The target is a PLD phosphodiesterase domain-containing protein from an Omnitrophica bacterium: MALTKNRLPVGDWLTGAIKPNQVNVGTTPTPLPTTALNHRRSIIVYNNGSNTVYLGDANVTVGNGLPMPPGGSYSFKLDVGVVLYGVVASGTEDVRILEGS

The starting design is a 79-residue minibinder: EDEVKEIVLPVENKKHELSLIFKIMKVDGEYEVEVTLKHKDGKKSPLPELNQIFDSEEEAEESILKMYEVLKLLFEPYQ

Modelled complex:
Amino acid sequence: MALTKNRLPVGDWLTGAIKPNQVNVGTTPTPLPTTALNHRRSIIVYNNGSNTVYLGDANVTVGNGLPMPPGGSYSFKLDVGVVLYGVVASGTEDVRILEGS
Amino acid sequence: EDEVKEIVLPVENKKHELSLIFKIMKVDGEYEVEVTLKHKDGKKSPLPELNQIFDSEEEAEESILKMYEVLKLLFEPYQ
């Protein structure tokens, strides 16, 4: 690592591609998004639904996932090779996604 | 380390009453912007991967407006 502070200039995520997306997350682990932005470096996920969405990897469950309550959001530093998944206890929930490269 | 300004901008969303909070803090001669999504019920979602540092308060404020327009793509899905 070249710099200890690693403070990036203004618009690091604004100087790359920005891609919004929507996924209906069901009771089986659902990838967020279905097709990742090329060279993605970060992702923001937002639960536009009415019930909690649980975040994790391909093996996520409602018992082990990171809960994202209705109206809640998370940001992650997440390269394209890492796939984020969501799962719900029943039905489906509307999850919105913003990727930056 | 000192909070310089807090800018609260509305989010138009039919399902959730949200707003975006942008805090400008002066740290070691630089201006750091912290971004938080706030729900009406008081719950907050910090979005630290969006935090940015600027050389001036004016640059921070200009960037906040640009960031706000981009974040609407995520939080205003019916527009």
């Amino acid at each position: 690592m070249a710099l200890t502070k690693n403070r990036l200039p203004v618009g690091d995520w604004l100087t790359g591609a920005i891609k919004p997306n929507q996924v209906n997350v069901g009771t089986t682990p659902t990838p967020l998004p279905t097709t990742a932005l090329n060279h993605r470096r970060s992702i923001i996920v937002y639960n536009n639904g009415s019930n909690t969405v649980y975040l994790g990897d391909a093996n996520v469950t409602v018992g082990n996932g990171l809960p994202m309550p209705p109206g809640g959001s998370y940001s992650f530093k997440l390269d394209v090779g890492v796939v984020l998944y969501g799962v719900v206890a029943s039905g489906t929930e509307d999850v919105r996604i913003l990727e930056g490269s | 380390e000192d909070e310089v300004k807090e800018i609260v901008l509305p989010v138009e969303n039919k399902k959730h009453e949200l707003s975006l909070i942008f805090k400008i803090m002066k740290v070691d001669g630089e201006y750091e912007v912290e971004v938080t999504l706030k729900h009406k019920d008081g719950k907050k979602s910090p979005l630290p991967e969006l935090n940015q540092i600027f050389d001036s308060e004016e640059e921070a404020e200009e960037s906040i407006l640009k960031m706000y327009e981009v974040l609407k793509l995520l939080f205003e899905p019916y527009q």

The site spans several target strands and their neighboring loops. It offers nonpolar side chains at W13, I44, Y46 and L98, exposed backbone at G49, S73 and S75, and positive charges at R7 and K77. Every structure and binding change here comes from a computational model, with nothing measured.

## Design 1: E49Y

Per the model, binding falls sharply after E49Y. In a binder loop, E49 lies against target S75, F76 and K77, and its backbone hydrogen-bonds to S75. Tyrosine keeps the packing but loses that bond. A bulky ring may displace the loop, and removing a negative charge near K77 may also hurt.

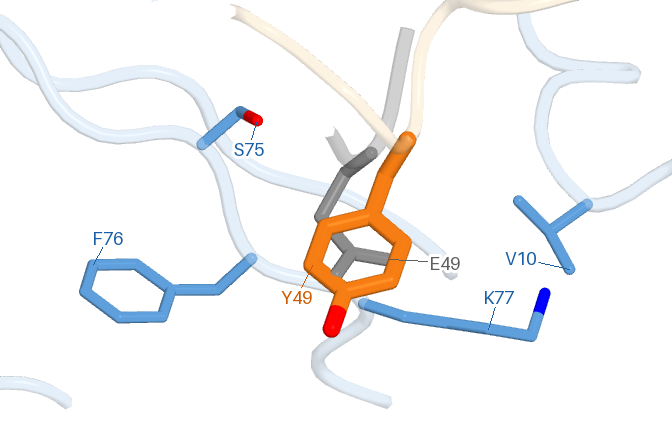
E49Y beside target S75, F76 and K77, with the old side chain gray, the new one orange and target residues blue. Throughout, dashed lines are the polar contacts of just the one model drawn; the text goes by what most predictions agree on, which may be fewer bonds.

## Design 2: N13I and L71I

With N13I and L71I, predicted affinity is far lower, and the binder cannot be placed reliably. Its loop residue N13 hydrogen-bonds to target Y46 and N48, which isoleucine's side chain cannot do. Helix residue L71 only grazes the target, making N13I the likelier cause, though neither is tested alone.

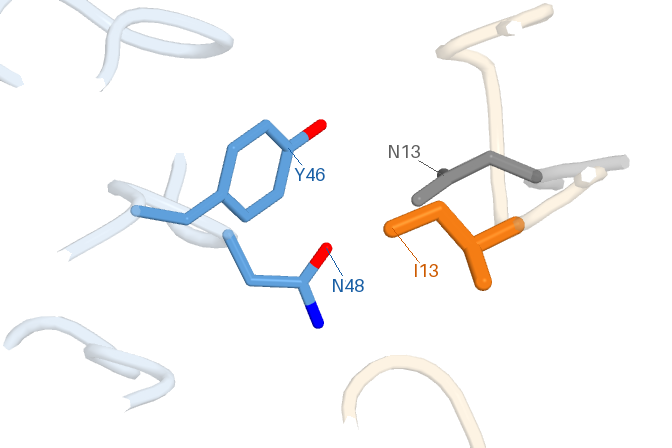
N13I with target Y46 and N48.

## Design 3: L50M

L50M is predicted to stabilize the complex and gives the best design so far. Both side chains reach from a binder loop to target W13 and I44, but flexible methionine may fit this nonpolar patch more closely. The backbone of binder E49 also gains a hydrogen bond to W13.

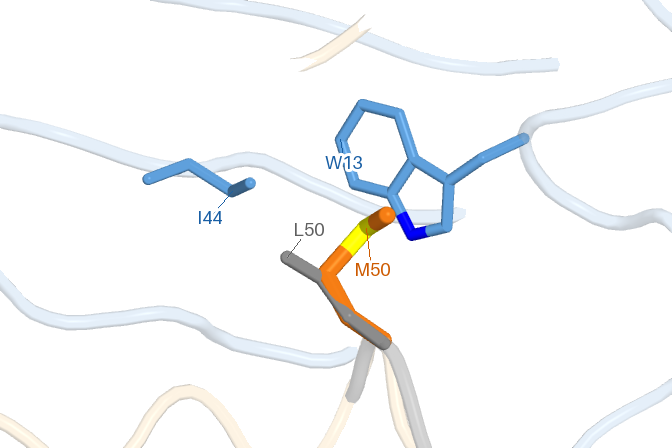
L50M with target W13 and I44.

## Design 4: E32R and E49K

After E32R and E49K, modelled binding drops steeply from the best design so far, and no dependable complex emerges. Binder strand residue E32 has no lasting target contact, whereas E49 sits against target K77. Lysine there could bring like charges together, although E32R may contribute.

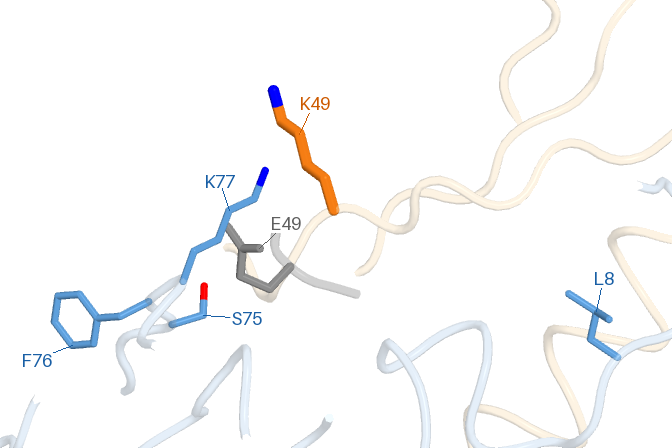
E49K with target S75, F76 and K77.

## Design 5: K38E

K38E leaves predicted affinity about level and is not kept. Neither side chain at this binder strand position makes steady contact with the target, which probably explains why reversing the charge matters so little.

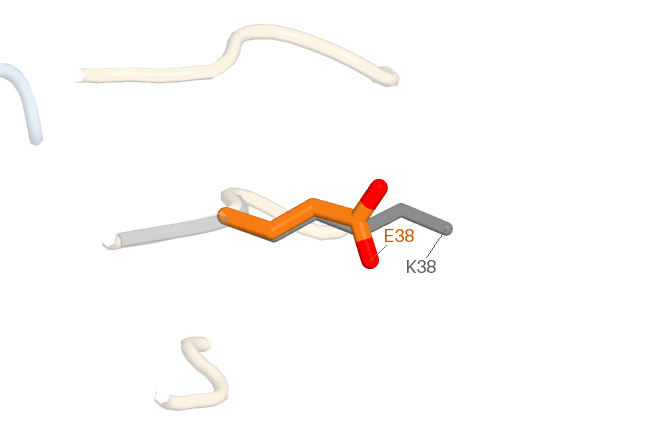
K38E, with no target residue close enough to draw.

## Design 6: K66E and L74V

Together, K66E and L74V stabilize the modelled complex, and both carry forward. Both lie in the binder's helix. The smaller valine gives up target Y46 but keeps I44, R96, I97 and L98, while position 66 only brushes the target before and after. Binder D55 gains a salt bridge to target R7, and binder F75 regains contact with target S73. The helix may settle better, but neither substitution can take sole credit.

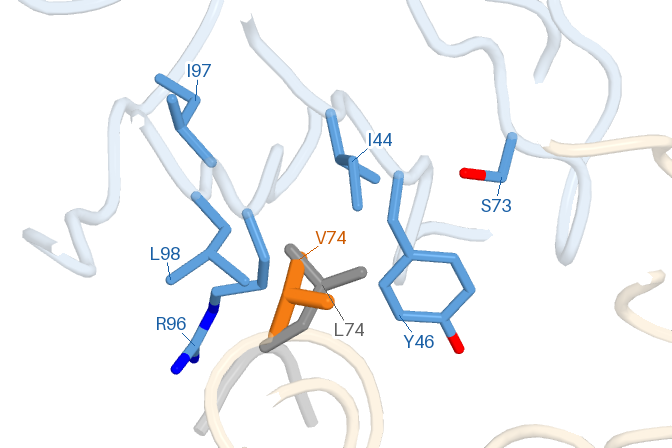
L74V among target I44, Y46, R96, I97 and L98.

## Design 7: F54L and S63A

Computed binding moves neither up nor down to any real degree after F54L and S63A, so the pair is set aside. Binder strand residue F54 and helix residue S63 each graze target V10. Their smaller replacements lose these marginal contacts, apparently at little cost.

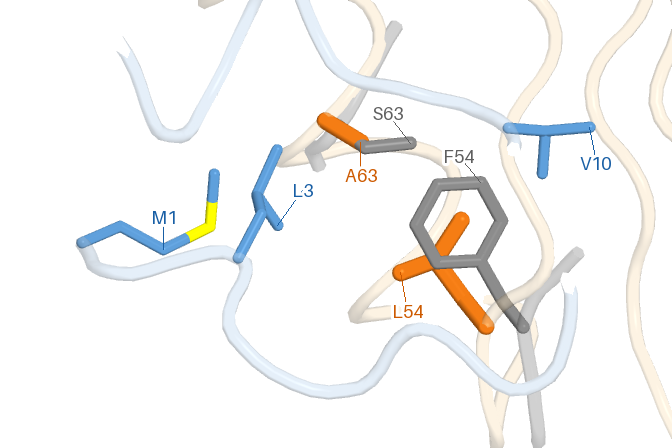
F54L and S63A near target M1, L3 and V10.

## Design 8: K15E

Predicted affinity is roughly unchanged by K15E, which is not retained. Binder loop residue K15 rests against target G49 and S50 and hydrogen-bonds to S50. Glutamate leans on target N48 instead, suggesting that the lysine's bond is dispensable.

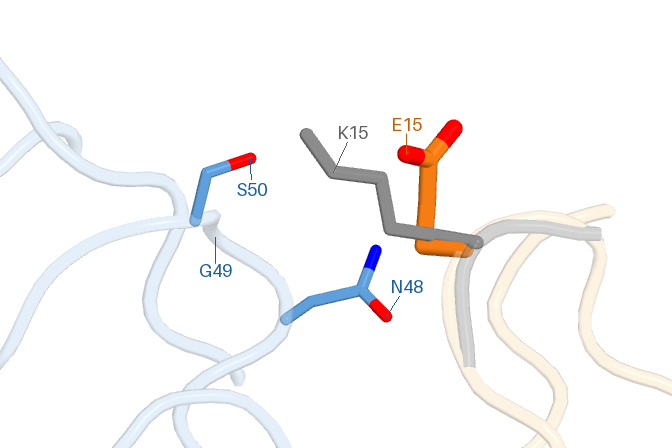
K15E with target N48, G49 and S50.

## Design 9: K15R and L47Y

K15R with L47Y is expected to destabilize the complex greatly. Arginine trades the hydrogen bond to target S50 for one to the N48 backbone. At binder loop position 47, leucine lies over target S73 and S75, whereas tyrosine contacts I44 and hydrogen-bonds to S73. Binder E49 loses its backbone bond to S75. Since position 15 tolerates glutamate, the ring disturbing this loop is the more plausible culprit.

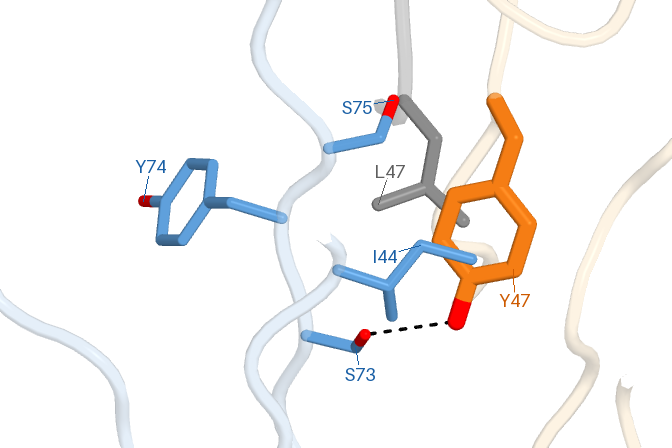
L47Y with target I44, S73, Y74 and S75.

## Design 10: E49Q and Y78L

The model puts binding lower after E49Q and Y78L. Glutamine preserves the packing and the backbone bond to target S75, but loses the charge and the bond to target W13. Position 78, near the binder's end, has no steady contact either way. All three replacements of E49 remove its charge and accompany predicted losses, suggesting an acid suits this spot, although no salt bridge to target K77 appears.

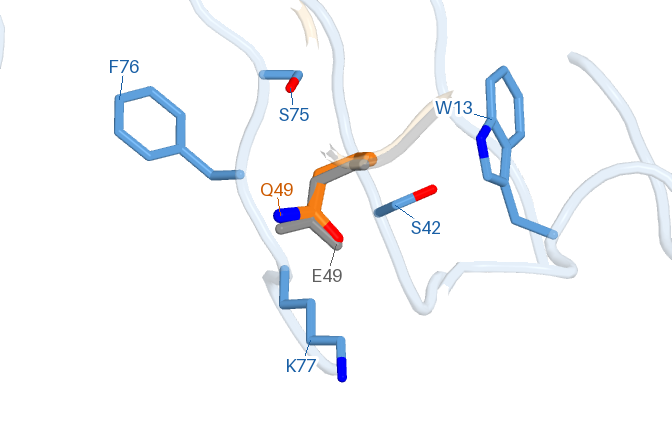
E49Q with target W13, S75, F76 and K77.

## Design 11: H16F and P48Q

With H16F and P48Q, computed affinity declines. Binder loop residue H16 nestles against target N48, P70 and G71 and hydrogen-bonds to the G49 backbone. Phenylalanine keeps the packing but cannot make that bond. Q48 gains a backbone bond to target S75, yet binder L47 loses contact there and binder N13 loses its bond to target N48. Either substitution could be responsible.

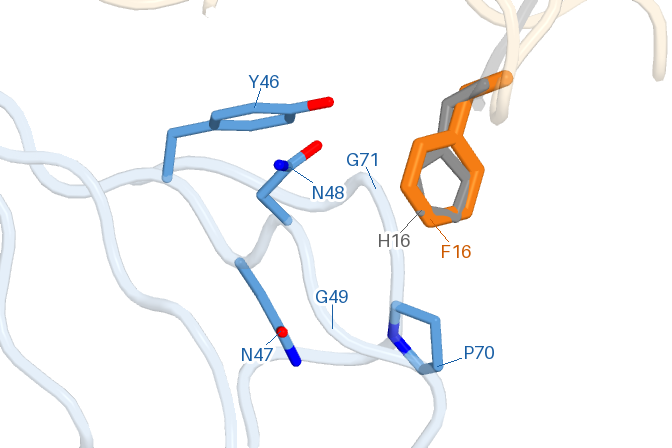
H16F with target N48, G49, P70 and G71.

## Design 12: H16W

H16W alone strongly destabilizes the predicted complex. Tryptophan still touches target P70 and G71 but loses both the N48 contact and the G49 hydrogen bond. Taken with phenylalanine, this suggests the position needs a compact ring with a well-placed polar nitrogen.

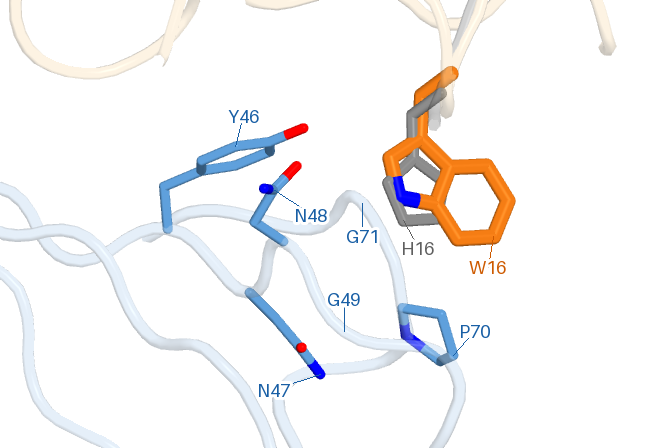
H16W with target N48, G49, P70 and G71.

## Design 13: L47P and E59P

Modelled binding moves far downward after L47P and E59P. Proline 47 loses target S73 and hardly reaches S75, while binder E49 loses its packing against target S75 and F76. In the helix, proline 59 removes a salt bridge to target R7. Proline also restricts the backbone and lacks an amide hydrogen, so either substitution could distort the binder.

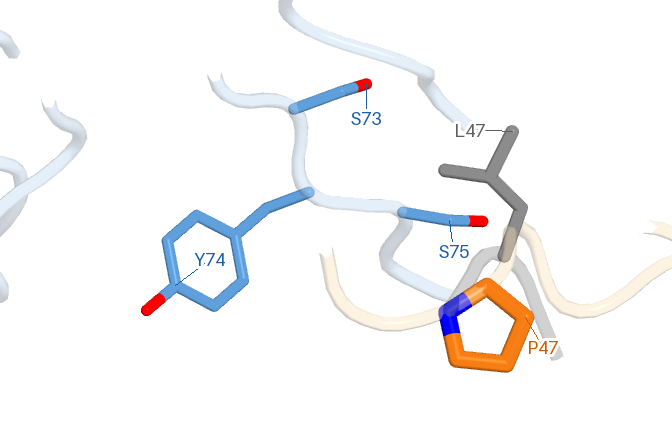
L47P with target S73, Y74 and S75.

## Design 14: F54L and Y78D

Predicted affinity rises with F54L and Y78D, and both join the best design so far. Leucine again gives up a faint contact with target V10, and neither residue at binder position 78 touches the target steadily. The contacts do not explain the gain. F54L's earlier neutral pairing hints at Y78D, but no design isolates it.

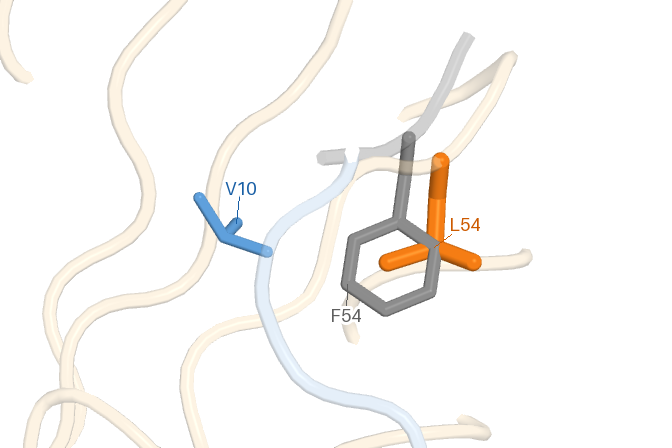
F54L near target V10.

## Design 15: S63A and M67A

S63A and M67A leave the computed complex about as stable and are not adopted. These binder helix residues skim target L14, and the alanines skim target L8 instead. Both positions seem peripheral to the interface.

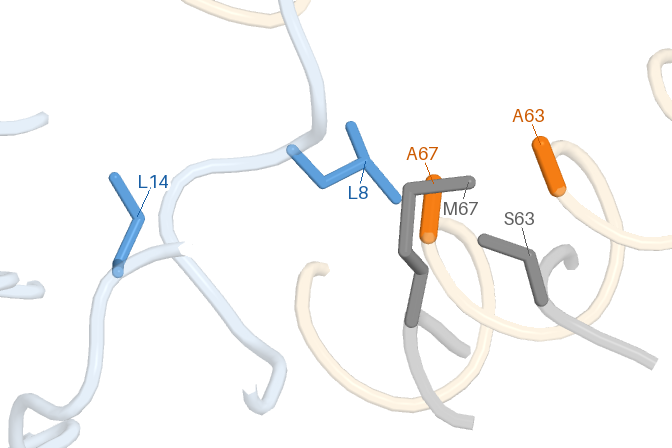
S63A and M67A near target L8 and L14.

## Design 16: S45E and E66R

Per the model, binding weakens greatly after S45E and E66R. Binder strand residue S45 sits against target S73 and hydrogen-bonds to its backbone. Glutamate keeps a bond there but packs against target G72, while R66 largely lets go of target L14. Binder N13 and K15 lose their bonds to target N48 and S50. The larger side chain at 45 may nudge the binder aside, though E66R could share the blame.

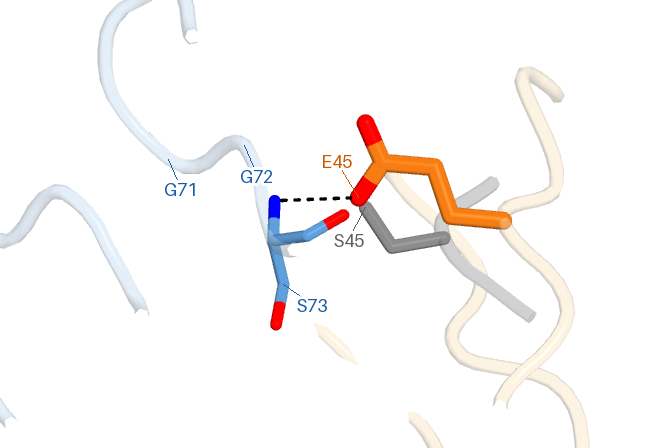
S45E with target G71, G72 and S73.

## What this target wants

Design 14 is the best overall, carrying L50M, F54L, K66E, L74V and Y78D. Its modelled interface is confident, and it is predicted to bind far better than the start.

Its sequence is: EDEVKEIVLPVENKKHELSLIFKIMKVDGEYEVEVTLKHKDGKKSPLPEMNQILDSEEEAEESILEMYEVLKLVFEPDQ

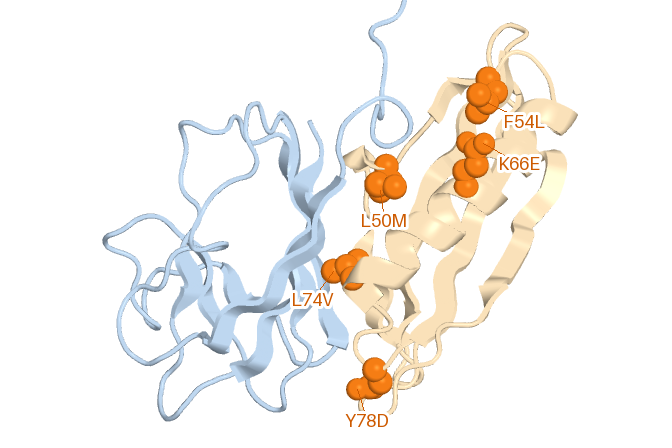
The final complex, with the target pale blue, the binder pale orange and side chains that differ from the start as orange spheres.

The predictions favor compact polar binder residues at the hydrogen-bonding sites: N13 for target Y46 and N48, H16 for the target G49 backbone, and S45 for the target S73 backbone. Along target S73 to K77, they favor leucine at binder position 47 and glutamate at 49, with its backbone bonded to target W13 and S75.

For nonpolar packing, they favor binder M50 against target W13 and I44, and V74, tested only alongside E66, against target I44 and L98. Binder L18 and F75 cover target Y46 but are never varied. Binder positions 38, 63 and 67 appear tolerant, as does 15 for glutamate.

The predictions argue most directly against tryptophan at binder position 16 and tyrosine at 49. Paired substitutions also caution against losing the amide at 13 or the acid at 49, enlarging 45 or 47, and placing proline at 47 or 59.